Replacements in a minibinder against a cupin domain

The binder covers a largely hydrophobic patch of beta strands on a cupin type-1 domain-containing protein, bordered by loops and polar side chains. It is a 66-residue minibinder with two helices and two strands. Every structure here is a prediction, and every change in binding is a computer's assessment of that prediction, with nothing measured.

Target sequence: MFSAALVTVQPGAMRELHWHTTSDEWNFFLQGSARMTIFKAPSSSRTFDYTAGDVGYIEAAECHYIENTGTEDVIFLEVLQAPKFSDISVSQWLALTPRQVVKDTLHLPDSVLDKLPRDKTLIKPGNKNMTAIADGAGESSTAAAGAGKA

Starting binder: SREELEELLARAIRRALRRMFRKYGIRDVEIVVRVERNPDGTFDLEILVDDEPMEEFMARVKARYQ

The predicted pose of the binder on its target:
């Protein structure tokens, strides 16, 4: 059994960095142009571009985001392989972690960390001018397995 | 309407899955998609591939292509 939600991402916005702890995720893209980067343990990431009719597949616990790279709404069906689940957003994770631990991890000033939202917001403003494929995707020494654009 | 959206999604899912399966060399499978909208606007889905739950089918496919 799967649970699903229709997600709309406006131009200039993104589905924030997050992961799901226990379920694989399928994304059925219906409209627009999207980009997703999936981080795979131990140290690889891959970036894919999607349009209508494409399928995204993300294994459980793999952190990712989905951004709108075009001029029309991105619409996709987010499908989770579970009757119930939770997701963990990176911003929420950091905001609810003791401040000194976050500072020791990221080396960021309090003025930046004070802006982290404690409330969960699934769709966030993105960088409208961000068009580069993530350079970190080329640092993996192992081939990515299984997941991504179908 | 609710029924129109459920049917639209079921067809879109089935079409996308068949395209993806074709890329993996998987042909001639029967794909059944059932979509039911919940009061909160989310959906429950059941997806069968040759009468097998898709999650079990995909676990075997993933093991083959690991």
């Amino acid at each position: 059994m799967f649970s699903a939600a229709l997600v709309t991402v406006q131009p200039g916005a993104m589905r924030e960095l997050h992961w799901h702890t226990t379920s694989d995720e399928w994304n059925f893209f219906l409209q627009g142009s999207a980009r997703m980067t999936i981080f795979k343990a131990p140290s690889s990431s891959r970036t894919f571009d999607y349009t209508a009719g494409d399928v995204g597949y993300i294994e459980a616990a793999e952190c990712h985001y989905i951004e709108n790279t075009g001029t029309e709404d991105v619409i996709f069906l987010e499908v989770l392989q579970a009757p119930k689940f939770s997701d963990i957003s990176v911003s929420q994770w950091l905001a609810l972690t003791p401040r000194q631990v976050v500072k020791d991890t990221l080396h960021l000033p309090d003025s930046v960390l004070d802006k982290l939202p404690r409330d969960k917001t699934l769709i966030k403003p993105g960088n409208k001018n961000m068009t580069a494929i993530a350079d970190g995707a080329g640092e993996s020494s192992t081939a990515a397995a299984g997941a991504g654009k179908a | 309407s609710r029924e129109e959206l459920e049917e639209l999604l079921a067809r879109a899912i089935r079409r996308a899955l068949r395209r993806m399966f074709r890329k993996y060399g998987i042909r001639d499978v029967e794909i059944v998609v059932r979509v039911e909208r919940n009061p909160d606007g989310t959906f429950d889905l059941e997806i069968l591939v040759d009468d097998e739950p898709m999650e079990e089918f995909m676990a075997r496919v993933k093991a083959r292509y690991q």

At the start, the binder's first helix lays L5 against target L6, I13 against F28 and L77, L17 against F28, R19 against G53, and M20 against W26 and V55. On its second strand, F43 and L45 form backbone hydrogen bonds with target A4 and F2. Its second helix brings M54 and M58 to target W26, E55 to F2 and Q81, and K62 to Y57. Replacements always refer to the binder, and each mutant is built on and compared with the best design so far.

The first mutant, A16->Q, is expected to hurt binding. The alanine sits on the first helix, just brushing target F28, G53 and V55, and with glutamine the complex has no reliable predicted arrangement. A longer, polar side chain probably fits poorly so close to a hydrophobic surface. Alanine stays.

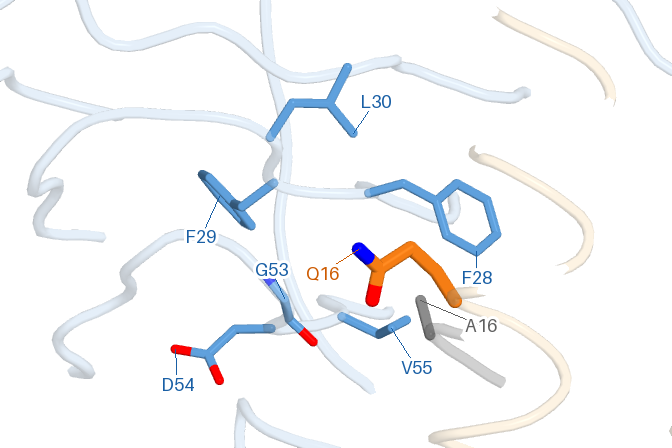
Binder A16->Q near target F28, G53 and V55, with the old side chain in gray, the new one in orange and target residues in blue. These views use one predicted model apiece and draw its polar contacts as dashes; the text follows the consensus of the predictions, so the two can differ.

R37->Q is expected to help greatly. This position on the first strand has no lasting contact with the target as either arginine or glutamine. The replacement removes a positive charge, but the contacts do not explain the gain. This mutant becomes the best design so far.

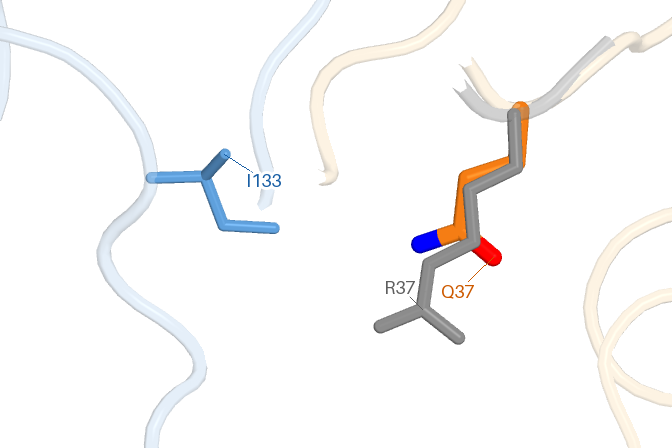
Binder R37->Q, with target I133.

With I13->D/Y24->A/F43->M/Q66->R, the expectation is that binding is badly hurt, and the mutant is dropped. No dependable pose emerges. Binder I13 had rested on target F28 and L77, and F43 on A4, L6 and L77, while Y24 only grazed the target's tail and Q66 had no steady partner. Burying an aspartate among hydrophobic side chains is a plausible cost, though the four replacements cannot be separated.

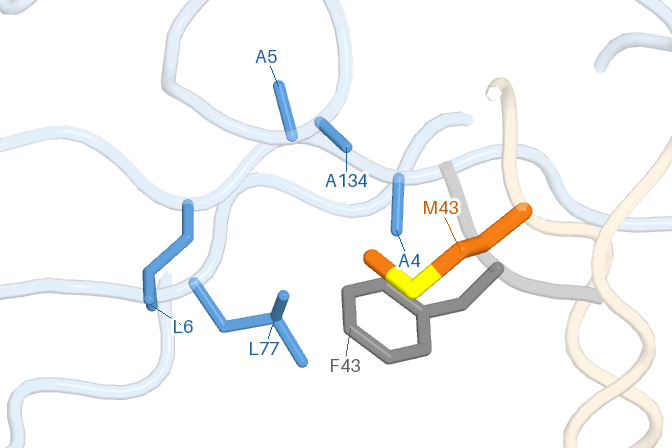
Binder F43->M beside target A4, L6 and L77.

R19->K/D40->Y/D44->E is also expected to hurt a great deal, and is set aside. Binder R19 makes a salt bridge with target D54 and a hydrogen bond to the backbone of G53, whereas lysine only skims A52, G53 and D54. Lysine keeps the charge but lacks the broad guanidinium group that can serve both partners. That loss is the likeliest cause, since binder loop position 40 stays clear of the target and position 44 meets it only lightly with either acid.

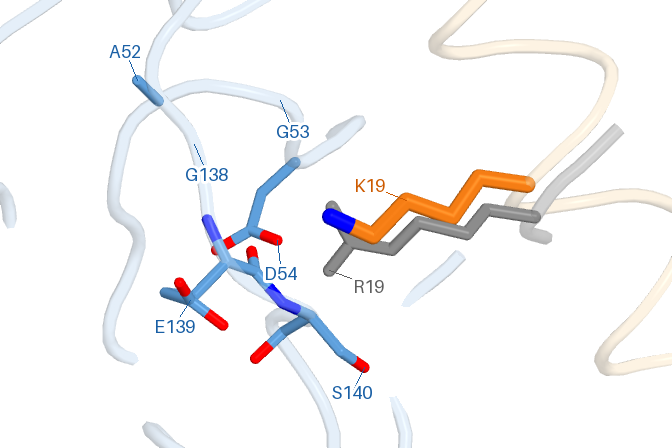
Binder R19->K near target A52, G53 and D54.

L17->V/L45->F/M54->A should hurt severely, according to the prediction, and is not kept. The original binder residues all make hydrophobic contacts: L17 with target F28, L45 with F2, A4 and V79, and M54 with F2 and W26. The mutant has no convincing placement. Shortening two side chains may leave gaps, and enlarging the third may crowd the paired strands.

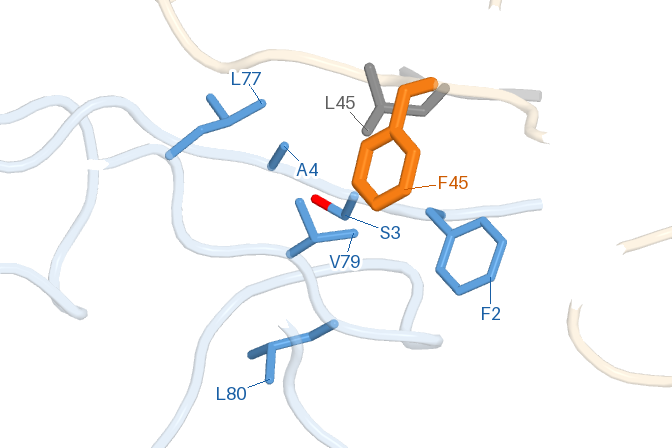
Binder L45->F near target F2, A4 and V79, with the mutant laid onto the earlier design's pose.

For R19->E/K23->T/F43->L/Q66->I, the expected effect is again to hurt heavily. The pose becomes uncertain. Glutamate puts a negative charge where binder R19 paired with target D54, so attraction could turn into repulsion. Leucine also takes away the ring lying on target A4, L6 and L77, while binder K23 and Q66 had no regular contacts to lose. None of these is retained.

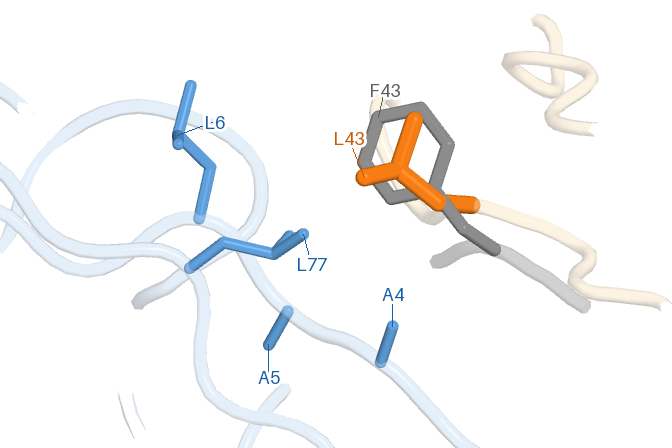
Binder F43->L beside target A4, L6 and L77.

I13->V/E46->D/R60->K/K62->R is expected to help. Binder K62, by now only loosely near target D24, Y57 and E59, becomes an arginine that lies against Y57 and hydrogen-bonds to it. Valine 13 keeps target F28 but gives up L77, aspartate 46 grazes M1, and position 60 stays out of the interface. Elsewhere, binder L5, F43 and L45 lose their packing on target L6, L77 and F2, respectively. Arginine's flat, hydrogen-bonding end suits a tyrosine and may outweigh those losses, but it is not tested alone. All four replacements go forward in the best design so far.

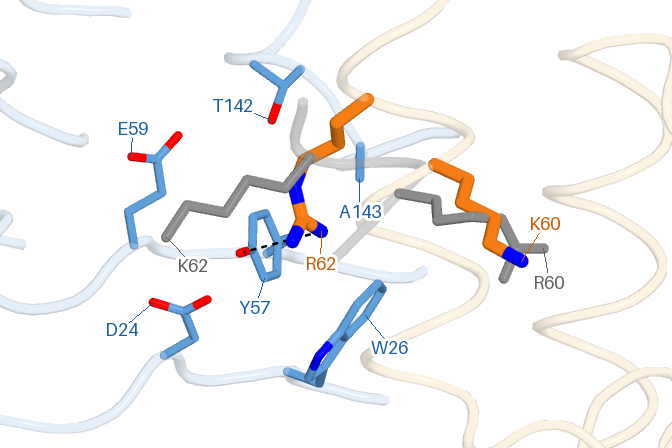
Binder K62->R and R60->K, with target D24, W26, Y57 and E59.

L9->F/K23->R/L45->Y/D46->G is expected to hurt sharply and goes no further. Binder L9 had packed against target L6, and L45 against V79 while pairing with the backbone of F2. Binder K23 and D46 made only glancing contacts. With no trustworthy pose to inspect, the explanation is tentative: the aromatic rings may be too bulky, and glycine may loosen the strand that pairs with the target.

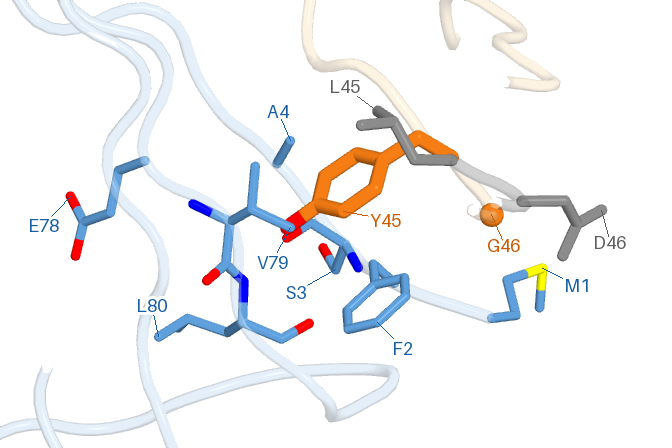
Binder L45->Y and D46->G near target M1, F2 and V79, with the mutant laid onto the earlier design's pose.

The expectation for L8->Y/I26->V/M54->F is that it helps. On the second helix, phenylalanine 54 meets the same target residues as the methionine did, F2 and W26, and a rigid ring may fit these aromatic neighbours more snugly. Tyrosine 8 adds a light touch on target L30 where leucine had none, and binder loop position 26 remains away from the target. The gain belongs to the three together, and this mutant is now the best design so far.

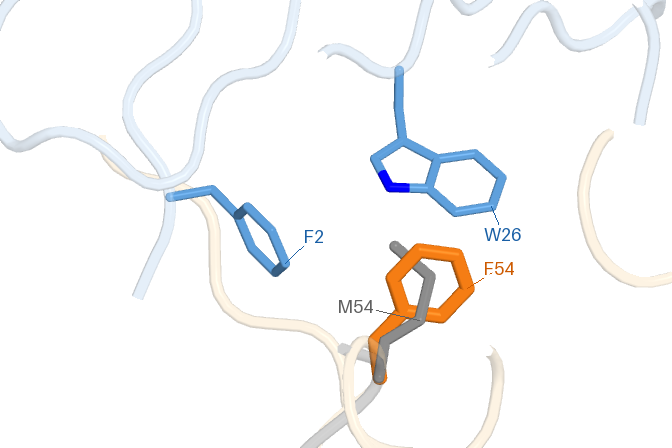
Binder M54->F beside target F2 and W26.

L9->W/Y24->M/F54->Y/E55->Q is expected to hurt by a wide margin, and is rejected. No pose is predicted with confidence. Binder Y24 had been lying on target A150 and hydrogen-bonding to its backbone, a bond that methionine's side chain cannot reproduce. Tryptophan adds considerable bulk by target L6, tyrosine brings a hydroxyl to the pocket at F2 and W26, and glutamine removes the charge next to F2 and Q81. Any of these could contribute.

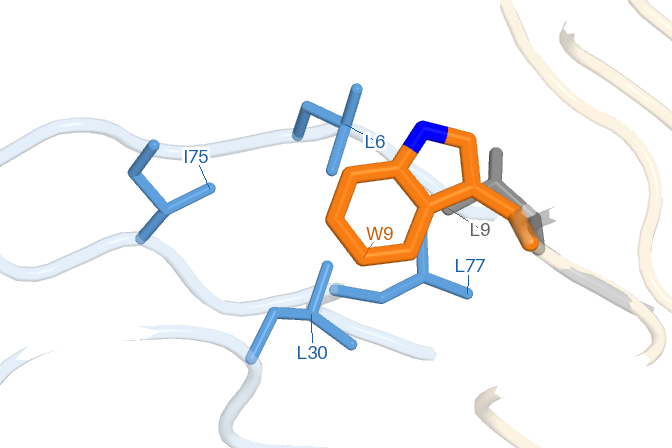
Binder L9->W near target L6, L30 and L77, with the mutant laid onto the earlier design's pose.

A large loss is predicted for A12->I/F43->H/D44->N/E55->Q, which is expected to hurt and is discarded. The binder no longer settles in a credible position. Histidine puts a polar ring where F43 covered target A4 and L6, and isoleucine enlarges a residue that already brushed L30. The other two replacements neutralize binder acids near the target's first residues. Polarity at position 43 is a reasonable suspect, but not an isolated one.

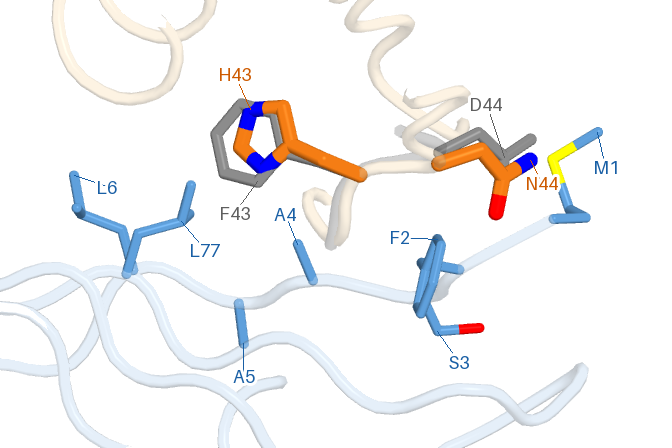
Binder F43->H and D44->N along target M1 to L6.

L17->F/M20->Y/F43->V/R62->L is expected to hurt markedly. Here the binder adopts a different pose. Position 17 moves from target F28 to L30 and L77, and position 20 from W26, V55 and A150 to L30 and I75. Position 43 loses its backbone bond with target A4 and lands on W26 and Q81, while position 62 leaves Y57 for A52. The larger rings on the first helix may not fit the original arrangement, and the new contacts apparently do not compensate. The best design so far is unchanged.

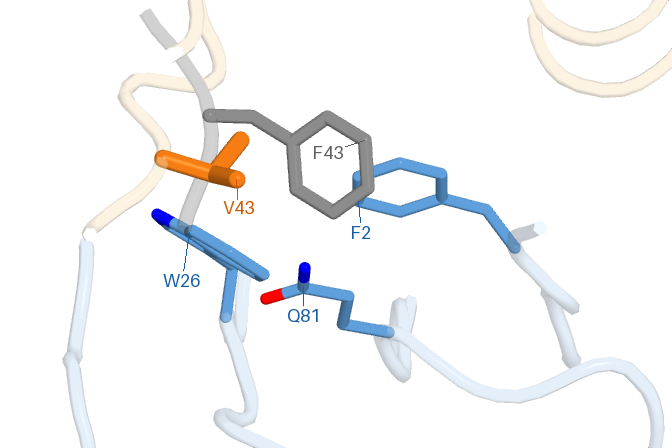
Binder F43->V with target F2, W26 and Q81, the old binder laid onto the new pose.

L5->F/Y8->M/V13->W/R19->K should likewise hurt predicted binding greatly, and is left behind. Its placement is unresolved. Tryptophan is far larger than the valine or isoleucine that fit against target F28, and lysine again replaces the arginine paired with target D54. Binder positions 5 and 8 had only faint contacts with target L6 and L30, so they seem less likely causes.

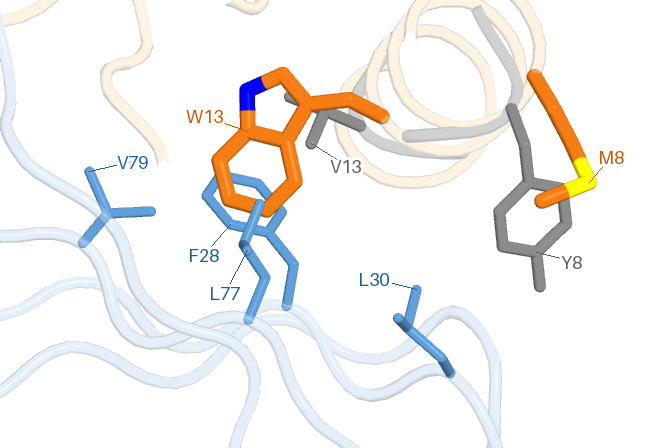
Binder V13->W and Y8->M near target F28, L30 and L77, with the mutant laid onto the earlier design's pose.

On its own, L17->F is expected to hurt substantially. The ring keeps target F28 and also reaches W26, and binder L9 picks up L77. However, binder M20 loses target V55, F43 loses L6, and M58 loses W26. The extra bulk seems to wedge into the centre of the interface and disturb the packing around it, so a residue can gain a partner while the design as a whole suffers. Leucine stays.

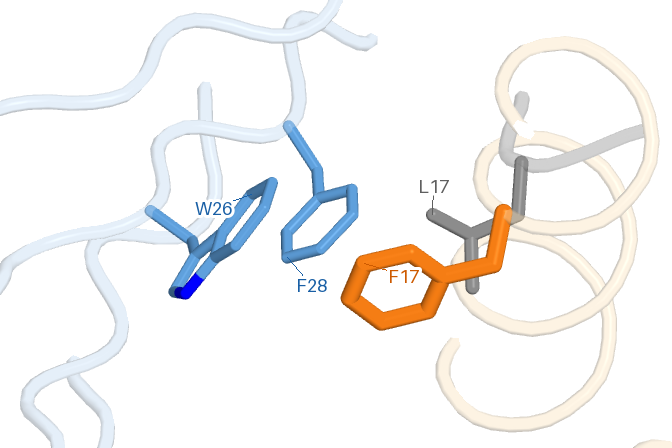
Binder L17->F against target W26 and F28.

A16->L/L17->Q/E55->D is expected to hurt strongly and is not adopted. Binder A16 and L17 both rested on target F28, and the mutant has no well-defined pose. One position grows, as it did with the earlier glutamine, and the other turns polar against an aromatic ring. The third replacement shortens the acid next to target F2 and Q81.

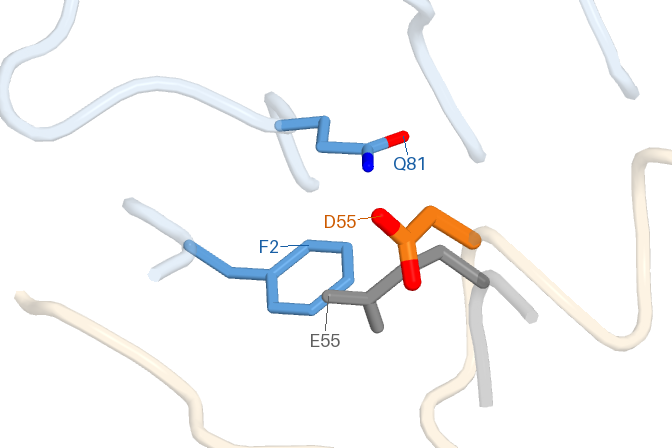
Binder E55->D near target F2 and Q81.

E55->D alone is expected neither to help nor to hurt appreciably. Aspartate keeps the contacts with target F2 and Q81 and adds a hydrogen bond to Q81, with no evident benefit. Either acid appears to fit, which points to positions 16 and 17 as the trouble in the previous mutant. Glutamate is retained.

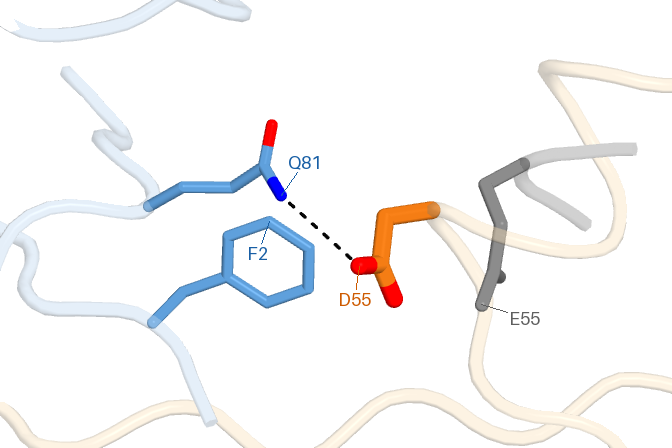
Binder E55->D with target F2 and Q81.

With L5->K/F43->M/F54->L/E55->R, binding is expected to be hurt badly, and the mutant is abandoned. No reliable pose remains. The binder gives up the rings that met target A4 and L6 and target F2 and W26, reverses the charge beside Q81, and puts lysine near L6. Weaker packing and poorly placed charge are both possible reasons.

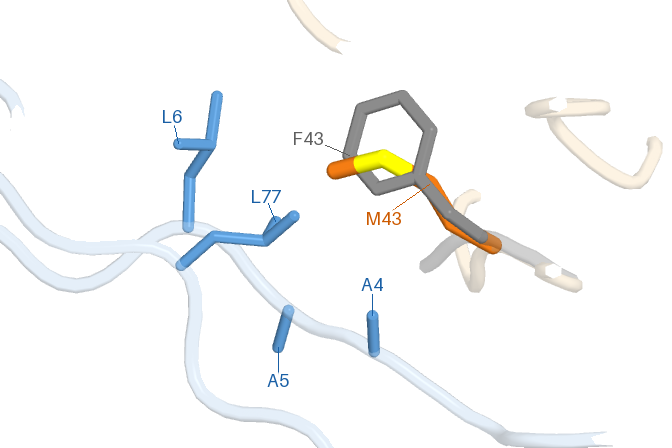
Binder F43->M near target A4, L6 and L77, with the mutant laid onto the earlier design's pose.

F43->I is expected to leave binding about where it is. Isoleucine preserves the backbone hydrogen bond and the packing with target A4, although it no longer reaches L6. A ring is therefore not essential here, and a branched hydrophobic residue that suits a strand seems sufficient. The earlier losses involving position 43 all included other replacements, so they cannot be pinned on it. Phenylalanine is kept.

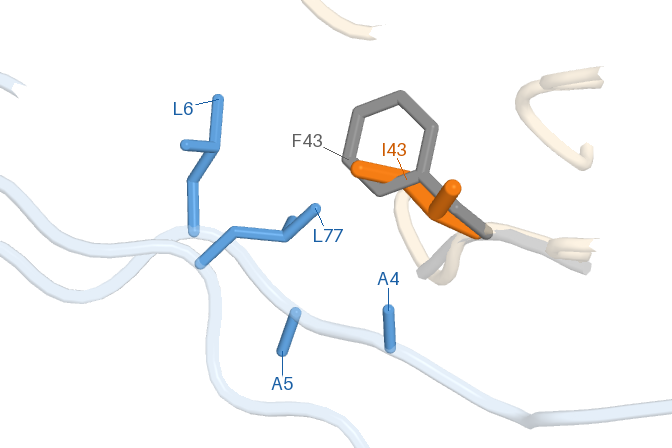
Binder F43->I beside target A4, L6 and L77.

The best design overall carries L8->Y/I13->V/I26->V/R37->Q/E46->D/M54->F/R60->K/K62->R. It is predicted to bind far better than the starting design, and its modelled interface is a confident one.

Final binder: SREELEEYLARAVRRALRRMFRKYGVRDVEIVVRVEQNPDGTFDLDILVDDEPFEEFMAKVRARYQ

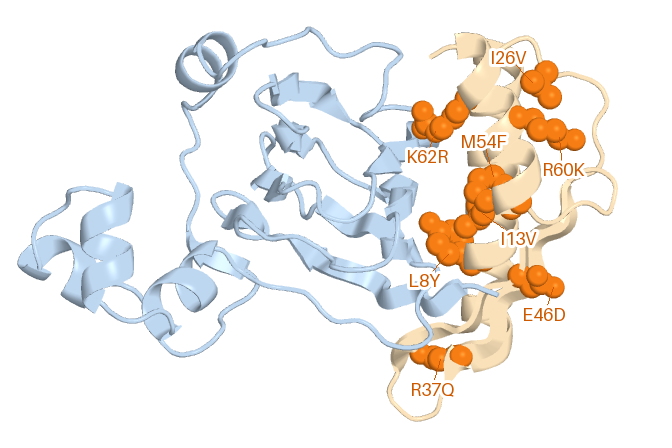
The whole final complex, with the target in pale blue, the binder in pale orange and the side chains that differ from the start as orange spheres.

Against this target, the predictions favor a close hydrophobic fit around F28 and W26. On the binder's first helix, that means valine or isoleucine at 13, alanine at 16 and leucine at 17 facing F28, with L9 on target L6 and M20 on W26 and V55. The second strand pairs its backbone with target A4 and F2, using phenylalanine or isoleucine at 43 and leucine at 45. On the second helix, F54 meets target F2 and W26 and M58 meets W26, though the phenylalanine's advantage is seen only alongside other replacements.

Around the rim, the predictions favor binder R19 for target D54, R62 for Y57, Y24 for the backbone of A150, and either acid at 55 near Q81. They also favor glutamine over arginine at binder position 37, for reasons the contacts do not reveal. The clearest things to avoid are glutamine at 16 and phenylalanine at 17. The combined mutants suggest, less firmly, avoiding charge or large rings at 13, aromatic residues at 9 and 45, and the loss of arginine at 19.